Designing a nanobody against a head-tail adaptor protein

A glutamate flanked by glycines marks the site on this target, a head-tail adaptor protein. Glycine has no side chain, so this strand leaves much of its backbone open to a partner.

Target sequence, possibly a single domain: MARLKEKHLPHRVDIVRLLGEGGEGELWSDPDTERPAYVEQKSRLVVDRRSTSSTSGQEITSTMFVVLLPTDDVQPRSRVTVFKGTPRERTAEVIDSAWFDYNARTPNHVELYLA

Starting nanobody: QVQLVESGGGPVEAGGSLRLSCAASGRDIDNYLIAWFRQAPGKEREFLSVLSMRFGPESIADSVKGRFTMSRDPAKITVYLQMNGLKPEDTAVYYCAALKTKNYFYFDRAEEYDDWGQGTQVTVSS

Backbone model:
């Protein structure tokens, strides 16, 4: 089975991950910098997965699409900085994250939809 | 699943210090939160601290903040609980536990954790 490799991911992003919740608030990672990514400005309606309730979530327009290595686990509400060091630099919240394991011809990868 | 083995417990005088260890093994350990809980006689398990094996930063319960510190050694796949300024009320069995990360969970609730160590006894004399 083909795996997505770093050479297929020409951009770099910084990620601050939401790791979990507790009674006194959230657990956040330190910044994970310079992660290989493919970043595309792309409008798409997606289900908003940032809710802490499994019964909630409405559709919202995502404006940024990010592909990551299959080893990058990123929860909704995590923050991603794209185009760092350029005039288009932007930090956005993850609306939805999904793992994809398609087939032998399509590498496994992670897809993020950002706000 | 993850296997967890605690060590480092024992008797200690009030005001003293102990360092507990939790050796972890198992598939996919980097995707787990590892937590310390304790259970005093006649009480329910109490959350103390948690960290991500892969990403680090700890969260510490307010009741022990300033006295207890959690850390990890990724090379040994081991987490630690450094306990300072120990008091008789810290007497308990101390457990480590593992929770595979997912959406919509509470890391300070014992029922979220599927994998537990056998526990190590800490006894603080006055």
């Amino acid at each position: 089975m083909a795996r997505l490799k770093e050479k297929h991911l020409p951009h770099r992003v910084d990620i601050v991950r939401l790791l979990g919740e507790g009674g006194e608030g959230e657990l956040w990672s330190d910044p994970d910098t310079e992660r290989p990514a493919y970043v595309e400005q792309k409008s798409r309606l997606v289900v908003d997965r940032r809710s802490t309730s499994s019964t909630s979530g409405q559709e919202i327009t995502s404006t940024m699409f990010v592909v990551l290595l299959p080893t990058d686990d990123v929860q909704p509400r995590s923050r991603v900085t794209v185009f760092k060091g350029t005039p288009r630099e932007r930090t956005a919240e993850v609306i939805d994250s999904a793992w994809f394991d398609y087939n032998a011809r399509t590498p496994n990868h992670v897809e993020l939809y950002l706000a | 699943q993850v296997q967890l083995v605690e060590s480092g417990g024992g008797p200690v005088e009030a005001g003293g210090s102990l360092r507990l260890s939790c050796a972890a093994s198992g598939r996919d350990i980097d995707n787990y939160l590892i937590a310390w809980f304790r259970q005093a006689p006649g009480k329910e398990r109490e959350f103390l601290s948690v960290l991500s094996m892969r990403f680090g930063p700890e969260s510490i319960a307010d009741s022990v903040k300033g006295r207890f510190t959690m850390s990890r050694d990724p090379a040994k796949i081991t987490v630690y609980l450094q306990m300072n300024g120990l008091k008789p009320e810290d007497t308990a069995v101390y457990y480590c536990a593992a929770l595979k990360t997912k959406n919509y969970f509470y890391f300070d609730r014992a029922e979220e954790y599927d994998d537990w160590g056998q526990g190590t006894q800490v006894t603080v004399s006055s």

All structures and outcomes here come from comparing computer predictions, and none is measured. Numbering runs sequentially along each chain, without an antibody scheme.

At the start, the binder's CDR3 loop lies along target G20 to G23, with the glutamate at position 21. Its CDR2 loop meets target R17, L19, S29 and D30. Each variant is compared with the best so far, called the working design. Replacements always refer to the binder.

1. Q: What is the verdict on F55Y/P57A/K102R: tighter, looser or the same predicted binding? A: Tighter, and this becomes the working design. Binder Y55 keeps the ring's packing against target R17, L19 and S29 and adds a hydrogen bond to R17, as its hydroxyl allows. Position 57 moves from target S29 and D30 to L27, while 102 still only grazes target Q75. The new bond plausibly helps, but no replacement is tested alone.

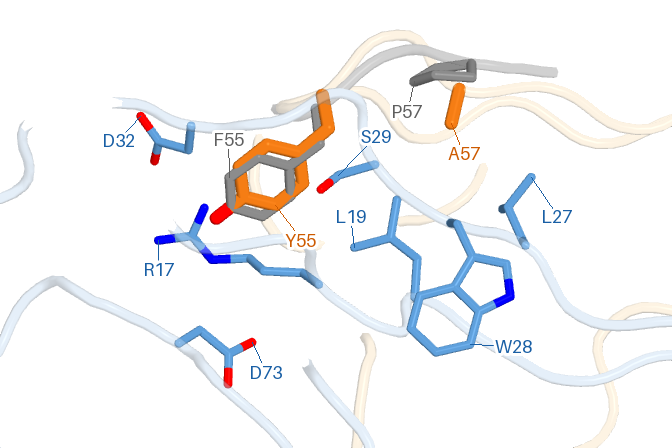
F55Y/P57A near target R17, L19, L27 and S29, with old side chains gray, new ones orange and target residues blue. Throughout, dashed lines are the polar contacts of just the one model drawn; the text goes by what most predictions agree on, which may be fewer bonds.

2. Q: Before Y55H/F107D goes on an order sheet, is it predicted to hurt binding? A: Yes, badly. No reliable placement emerges for the binder. Binder F107 normally covers target G20, E21, G22 and L27, so aspartate probably sacrifices packing while bringing negative charge near E21. Losing binder Y55 may add to the cost.

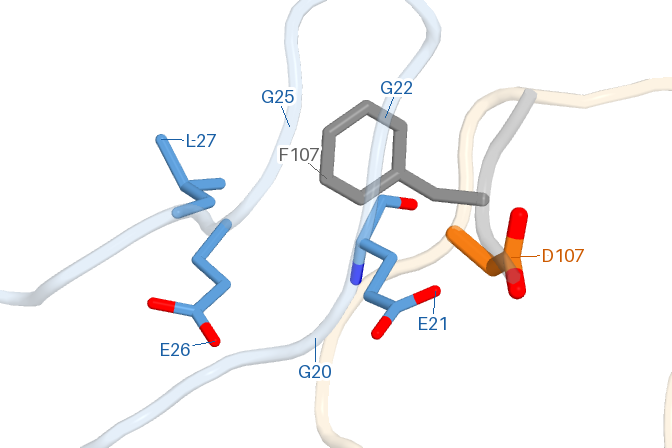
F107D beside target G20, E21, G22 and L27.

3. Q: Is Y55P/A57E/R102L deleterious to modelled binding? A: Yes, strongly. Binder P55 and E57 form backbone hydrogen bonds with target D30 and W28, and binder L102 rests against target D73 and Q75. However, the binder shifts, the tyrosine contacts at 55 disappear, and binder Y104 loses contacts with target R49, S51 and T52. The gains apparently cannot cover these losses.

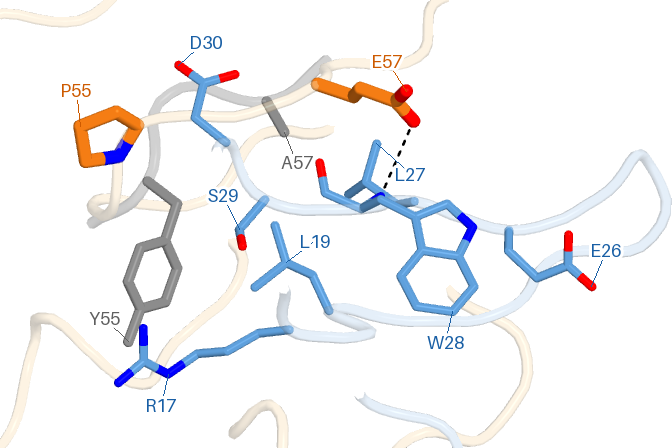
Y55P/A57E near target R17, L27, W28 and D30.

4. Q: Is Y55S/F105G/D108E worth making? A: Not for binding; little change is expected. Binder S55 touches only target S29, while G105 trades packing on target G20 for a backbone bond with E21. Binder E108 retains the aspartate's charge and its contacts with target G22 and G23. The binder repositions, bringing its N31 against target D73 and its R54 against target R17, which may offset the losses.

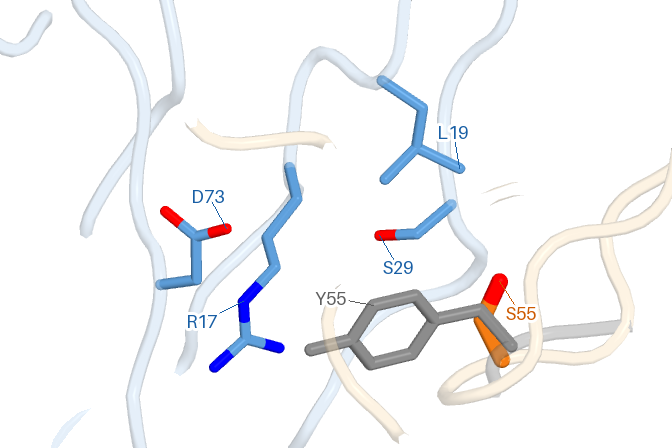
Y55S near target R17, L19 and S29.

5. Q: Is predicted binding tighter, looser or the same with Y55S/A57G/D108N? A: Much looser, with no dependable structure to inspect. The binder gives up the ring at 55, the methyl group at 57 beside target L27, and the charge at 108. Since variant 4 tolerates S55, the other replacements or the combination are the likelier cause.

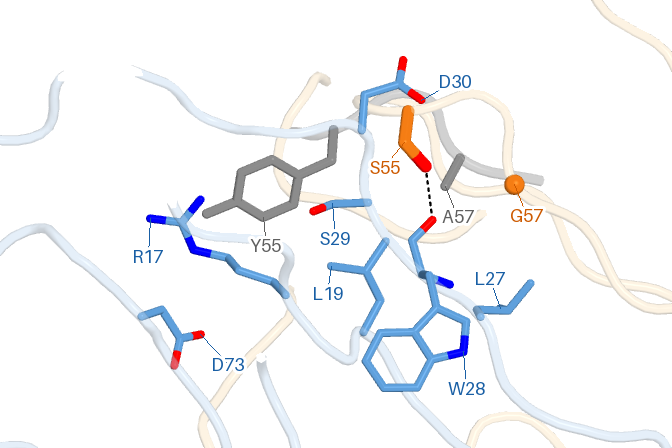
Y55S/A57G near target R17, L19, L27 and S29.

6. Q: Would F105S/Y106W hurt binding? A: No, it is predicted to be essentially neutral. Binder S105 exchanges packing against target G20 for a backbone hydrogen bond with E21. The larger ring at binder 106 extends from target E21 to G22, without a net benefit. Position 105 does not seem to need an aromatic side chain.

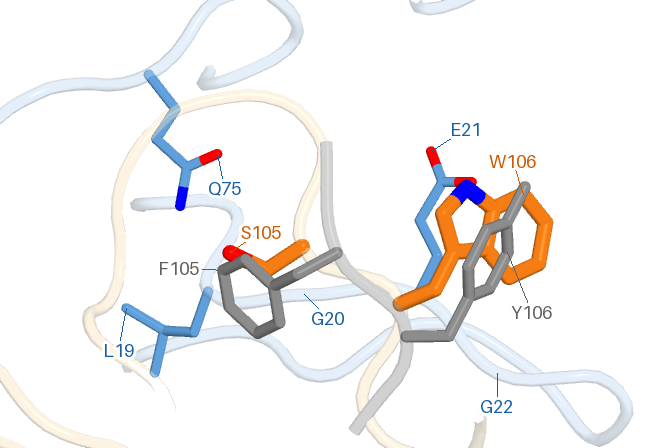
F105S/Y106W along target G20, E21 and G22.

7. Q: Is T101I/Y104G deleterious to binding? A: No, it is predicted to be advantageous, and both replacements are kept. Binder T101 only brushes target D73, whereas I101 makes a hydrophobic contact with target L19. Glycine at 104 surrenders the tyrosine's hold on target R49, S51 and T52, but binder N103 now hydrogen-bonds to target Q75 and the R49 backbone. Glycine's flexibility may let its neighbor settle there.

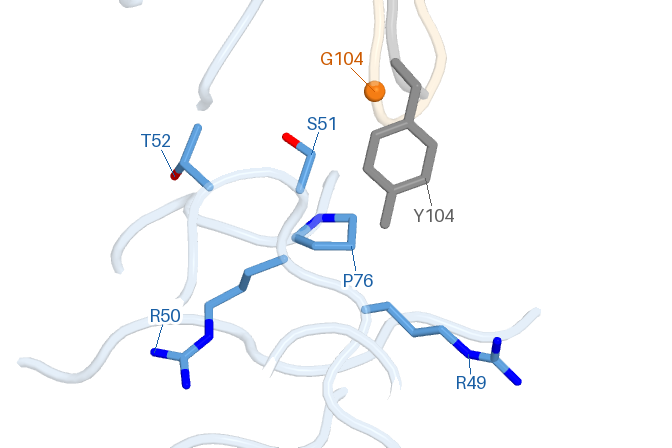
Y104G beside target R49, S51, T52 and P76.

8. Q: How about Y55T/Y106V: worth it? A: Probably not; binding is predicted to fall sharply. Short, branched side chains replace binder Y55, which lies against target R17, L19 and S29, and binder Y106, which lies against target E21. Lost packing is a reasonable guess, but the modelled complex is too uncertain to confirm it.

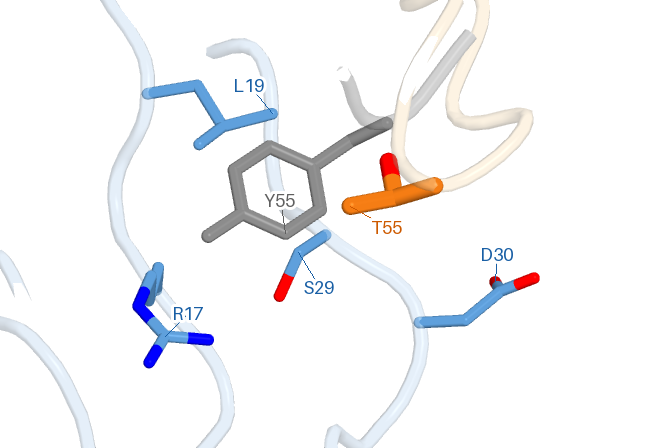
Y55T near target R17, L19 and S29.

9. Q: What is the call on F105L/Y106R: tighter, looser or the same? A: Predicted binding is about the same. Binder L105 stays against target G20, loses L19 and gains a backbone bond with E21. Binder R106 lies against target E21 as the tyrosine does, and the opposite charges bring no evident advantage.

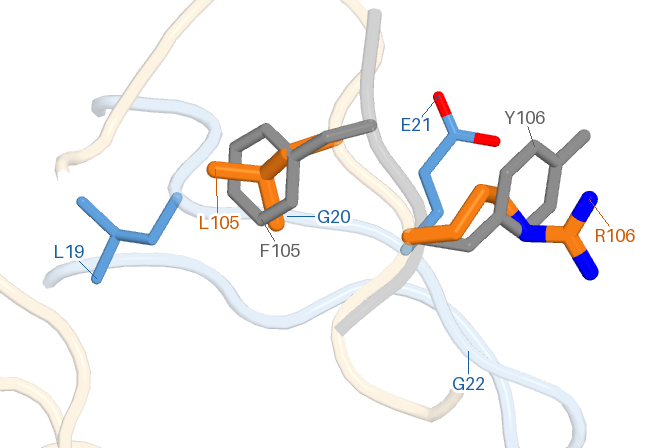
F105L/Y106R along target L19, G20 and E21.

10. Q: Before ordering I101T/R102K, should we expect it to hurt binding? A: Yes, predicted binding suffers. Both positions return to their starting residues. Binder 101 loses its packing against target L19, and binder N103 loses its bond to target Q75. Either residue at 102 scarcely reaches Q75, so the isoleucine seems the greater loss.

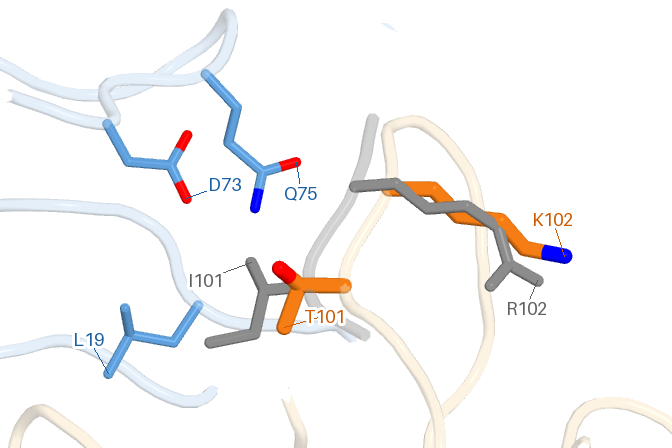
I101T/R102K near target L19, D73 and Q75.

11. Q: Is E58T/F105L deleterious to binding? A: No, computed binding improves, and the pair joins the working design. Binder L105 again trades contact with target L19 for a backbone bond with E21. Binder 58 barely reaches target L27 before or after. Removing its negative charge near an acidic stretch of the target might help, but the contacts do not explain why this outperforms variant 9.

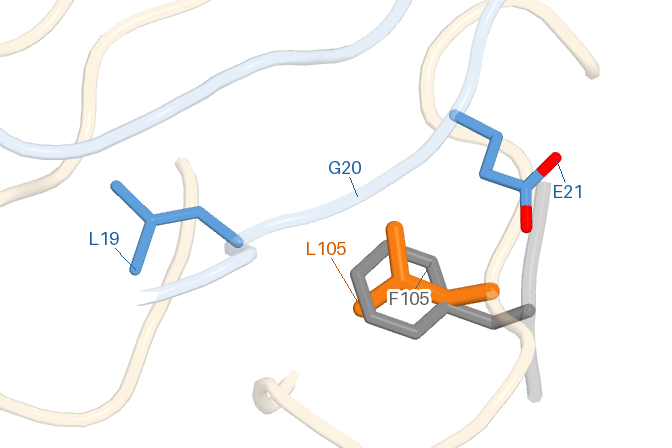
F105L beside target L19, G20 and E21.

12. Q: Would Y55D/Y106R be worthwhile? A: Probably not; weaker binding is predicted. Binder D55 keeps target S29 and bonds to the D30 backbone, but lets go of R17 and L19. Binder A57 leaves target L27, and binder R54 approaches the similarly charged target R17. Binder R106 still meets target E21, so the damage more likely lies in CDR2.

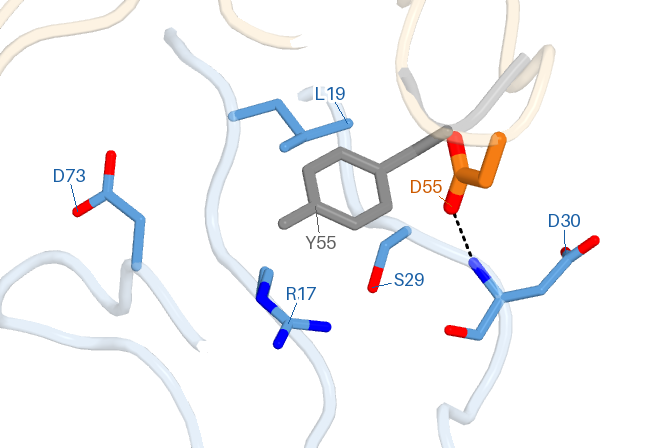
Y55D near target R17, L19, S29 and D30.

13. Q: Does A57P/L105Q leave modelled binding tighter, looser or the same? A: Looser. Binder P57 touches target L19 as well as L27. Binder Q105 keeps the bond with target E21 and swaps packing on G20 for a hydrogen bond to the L19 backbone. Further contacts appear elsewhere, so the contacts alone do not account for the decline.

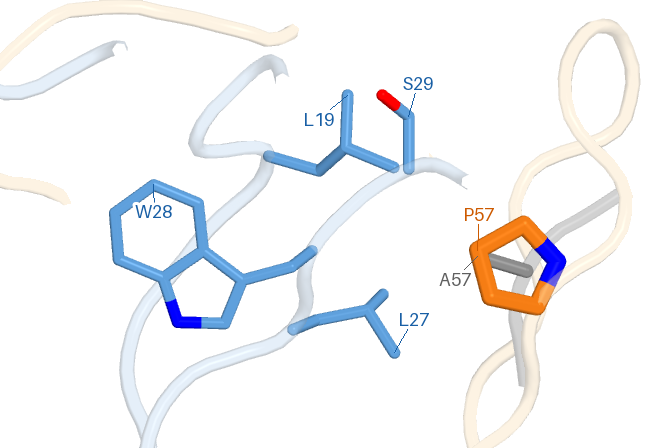
A57P near target L19, L27, W28 and S29.

14. Q: If T58Y/L105Y is ordered, is binding expected to suffer? A: Yes, it is predicted to weaken. Binder 58 remains at the fringe of target L27. Binder Y105 still rests on target G20, but bonds to the backbone of L19 in place of E21. That exchange may suit the strand less well, though either tyrosine could be responsible.

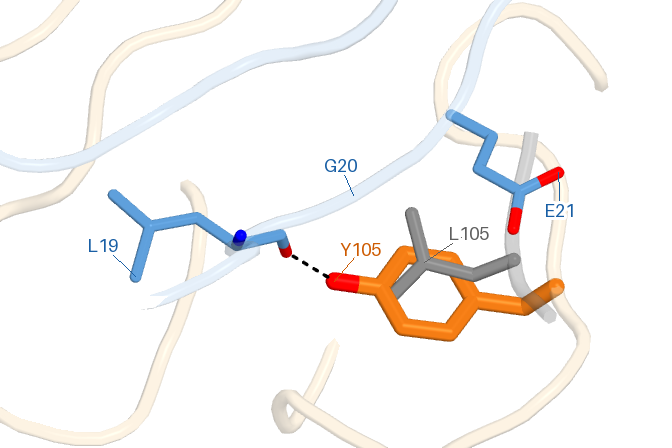
L105Y beside target L19, G20 and E21.

15. Q: Is L33V/L105P/D108A deleterious to predicted binding? A: Yes, severely, and no trustworthy arrangement is found. Proline at binder 105 lacks a backbone NH and may disrupt pairing with target E21. Alanine at 108 removes the carboxylate beside target G22 and G23. Binder L33, in CDR1, hardly contacts target L19 and L27, although shortening it could also matter.

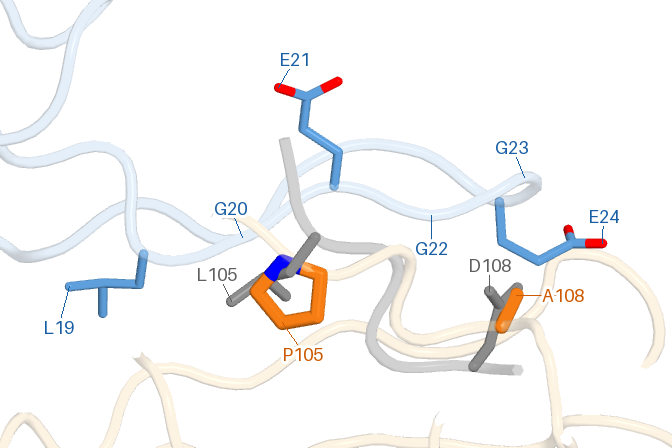
L105P/D108A along target G20, E21, G22 and G23.

16. Q: Is L105Y/D108N worth a try? A: Probably not; a large drop in binding is predicted. Binder Y105 behaves as in variant 14. Binder 108 moves its hydrogen bond from the backbone of target G23 to that of G22, and binder N103 loses target R49, Q75 and P76. The steeper fall than in variant 14 suggests that the acid at 108 helps position the loop.

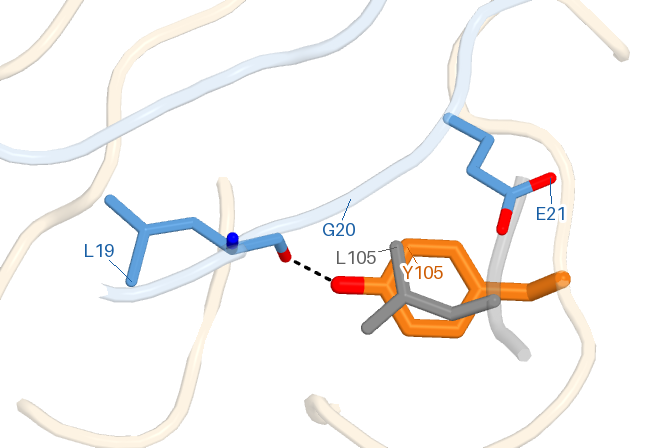
L105Y near target L19, G20 and E21.

The best design is variant 11, which carries F55Y/P57A/E58T/T101I/K102R/Y104G/F105L relative to the start. It is predicted to bind far better than the starting nanobody, with a confidently modelled interface.

Final sequence: QVQLVESGGGPVEAGGSLRLSCAASGRDIDNYLIAWFRQAPGKEREFLSVLSMRYGATSIADSVKGRFTMSRDPAKITVYLQMNGLKPEDTAVYYCAALKIRNGLYFDRAEEYDDWGQGTQVTVSS

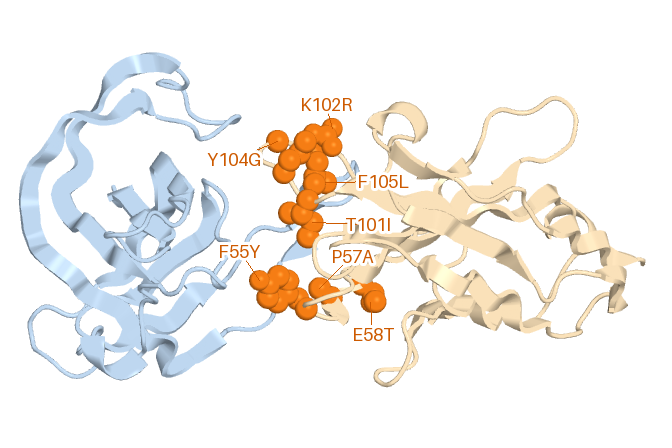
The whole final complex, with the target pale blue, the binder pale orange and side chains that differ from the start as orange spheres.

The predictions favor a CDR3 that pairs with the target's glycine-rich strand. Binder L105 and F107 make backbone bonds with target E21, while the rings of binder Y106 and F107 cover the strand. An acid at binder 108 bonds to the backbone of target G23. Hydrophobic I101, which ends up against target Q75, is favored together with flexible G104, as binder N103 reaches target R49, Q75 and P76. In CDR2, the preferred set is tyrosine at 55 against target R17, L19 and S29, a small alanine at 57 against target L27, and uncharged threonine at 58.

The predictions argue against aspartate at binder 55 or 107, proline at 55 or 105, glutamine or tyrosine at 105, and removing the acid at 108. Every variant that gives up Y55 fares worse, except one in which the binder repositions and holds level. Because all these replacements come in combinations, each single-position preference remains an inference.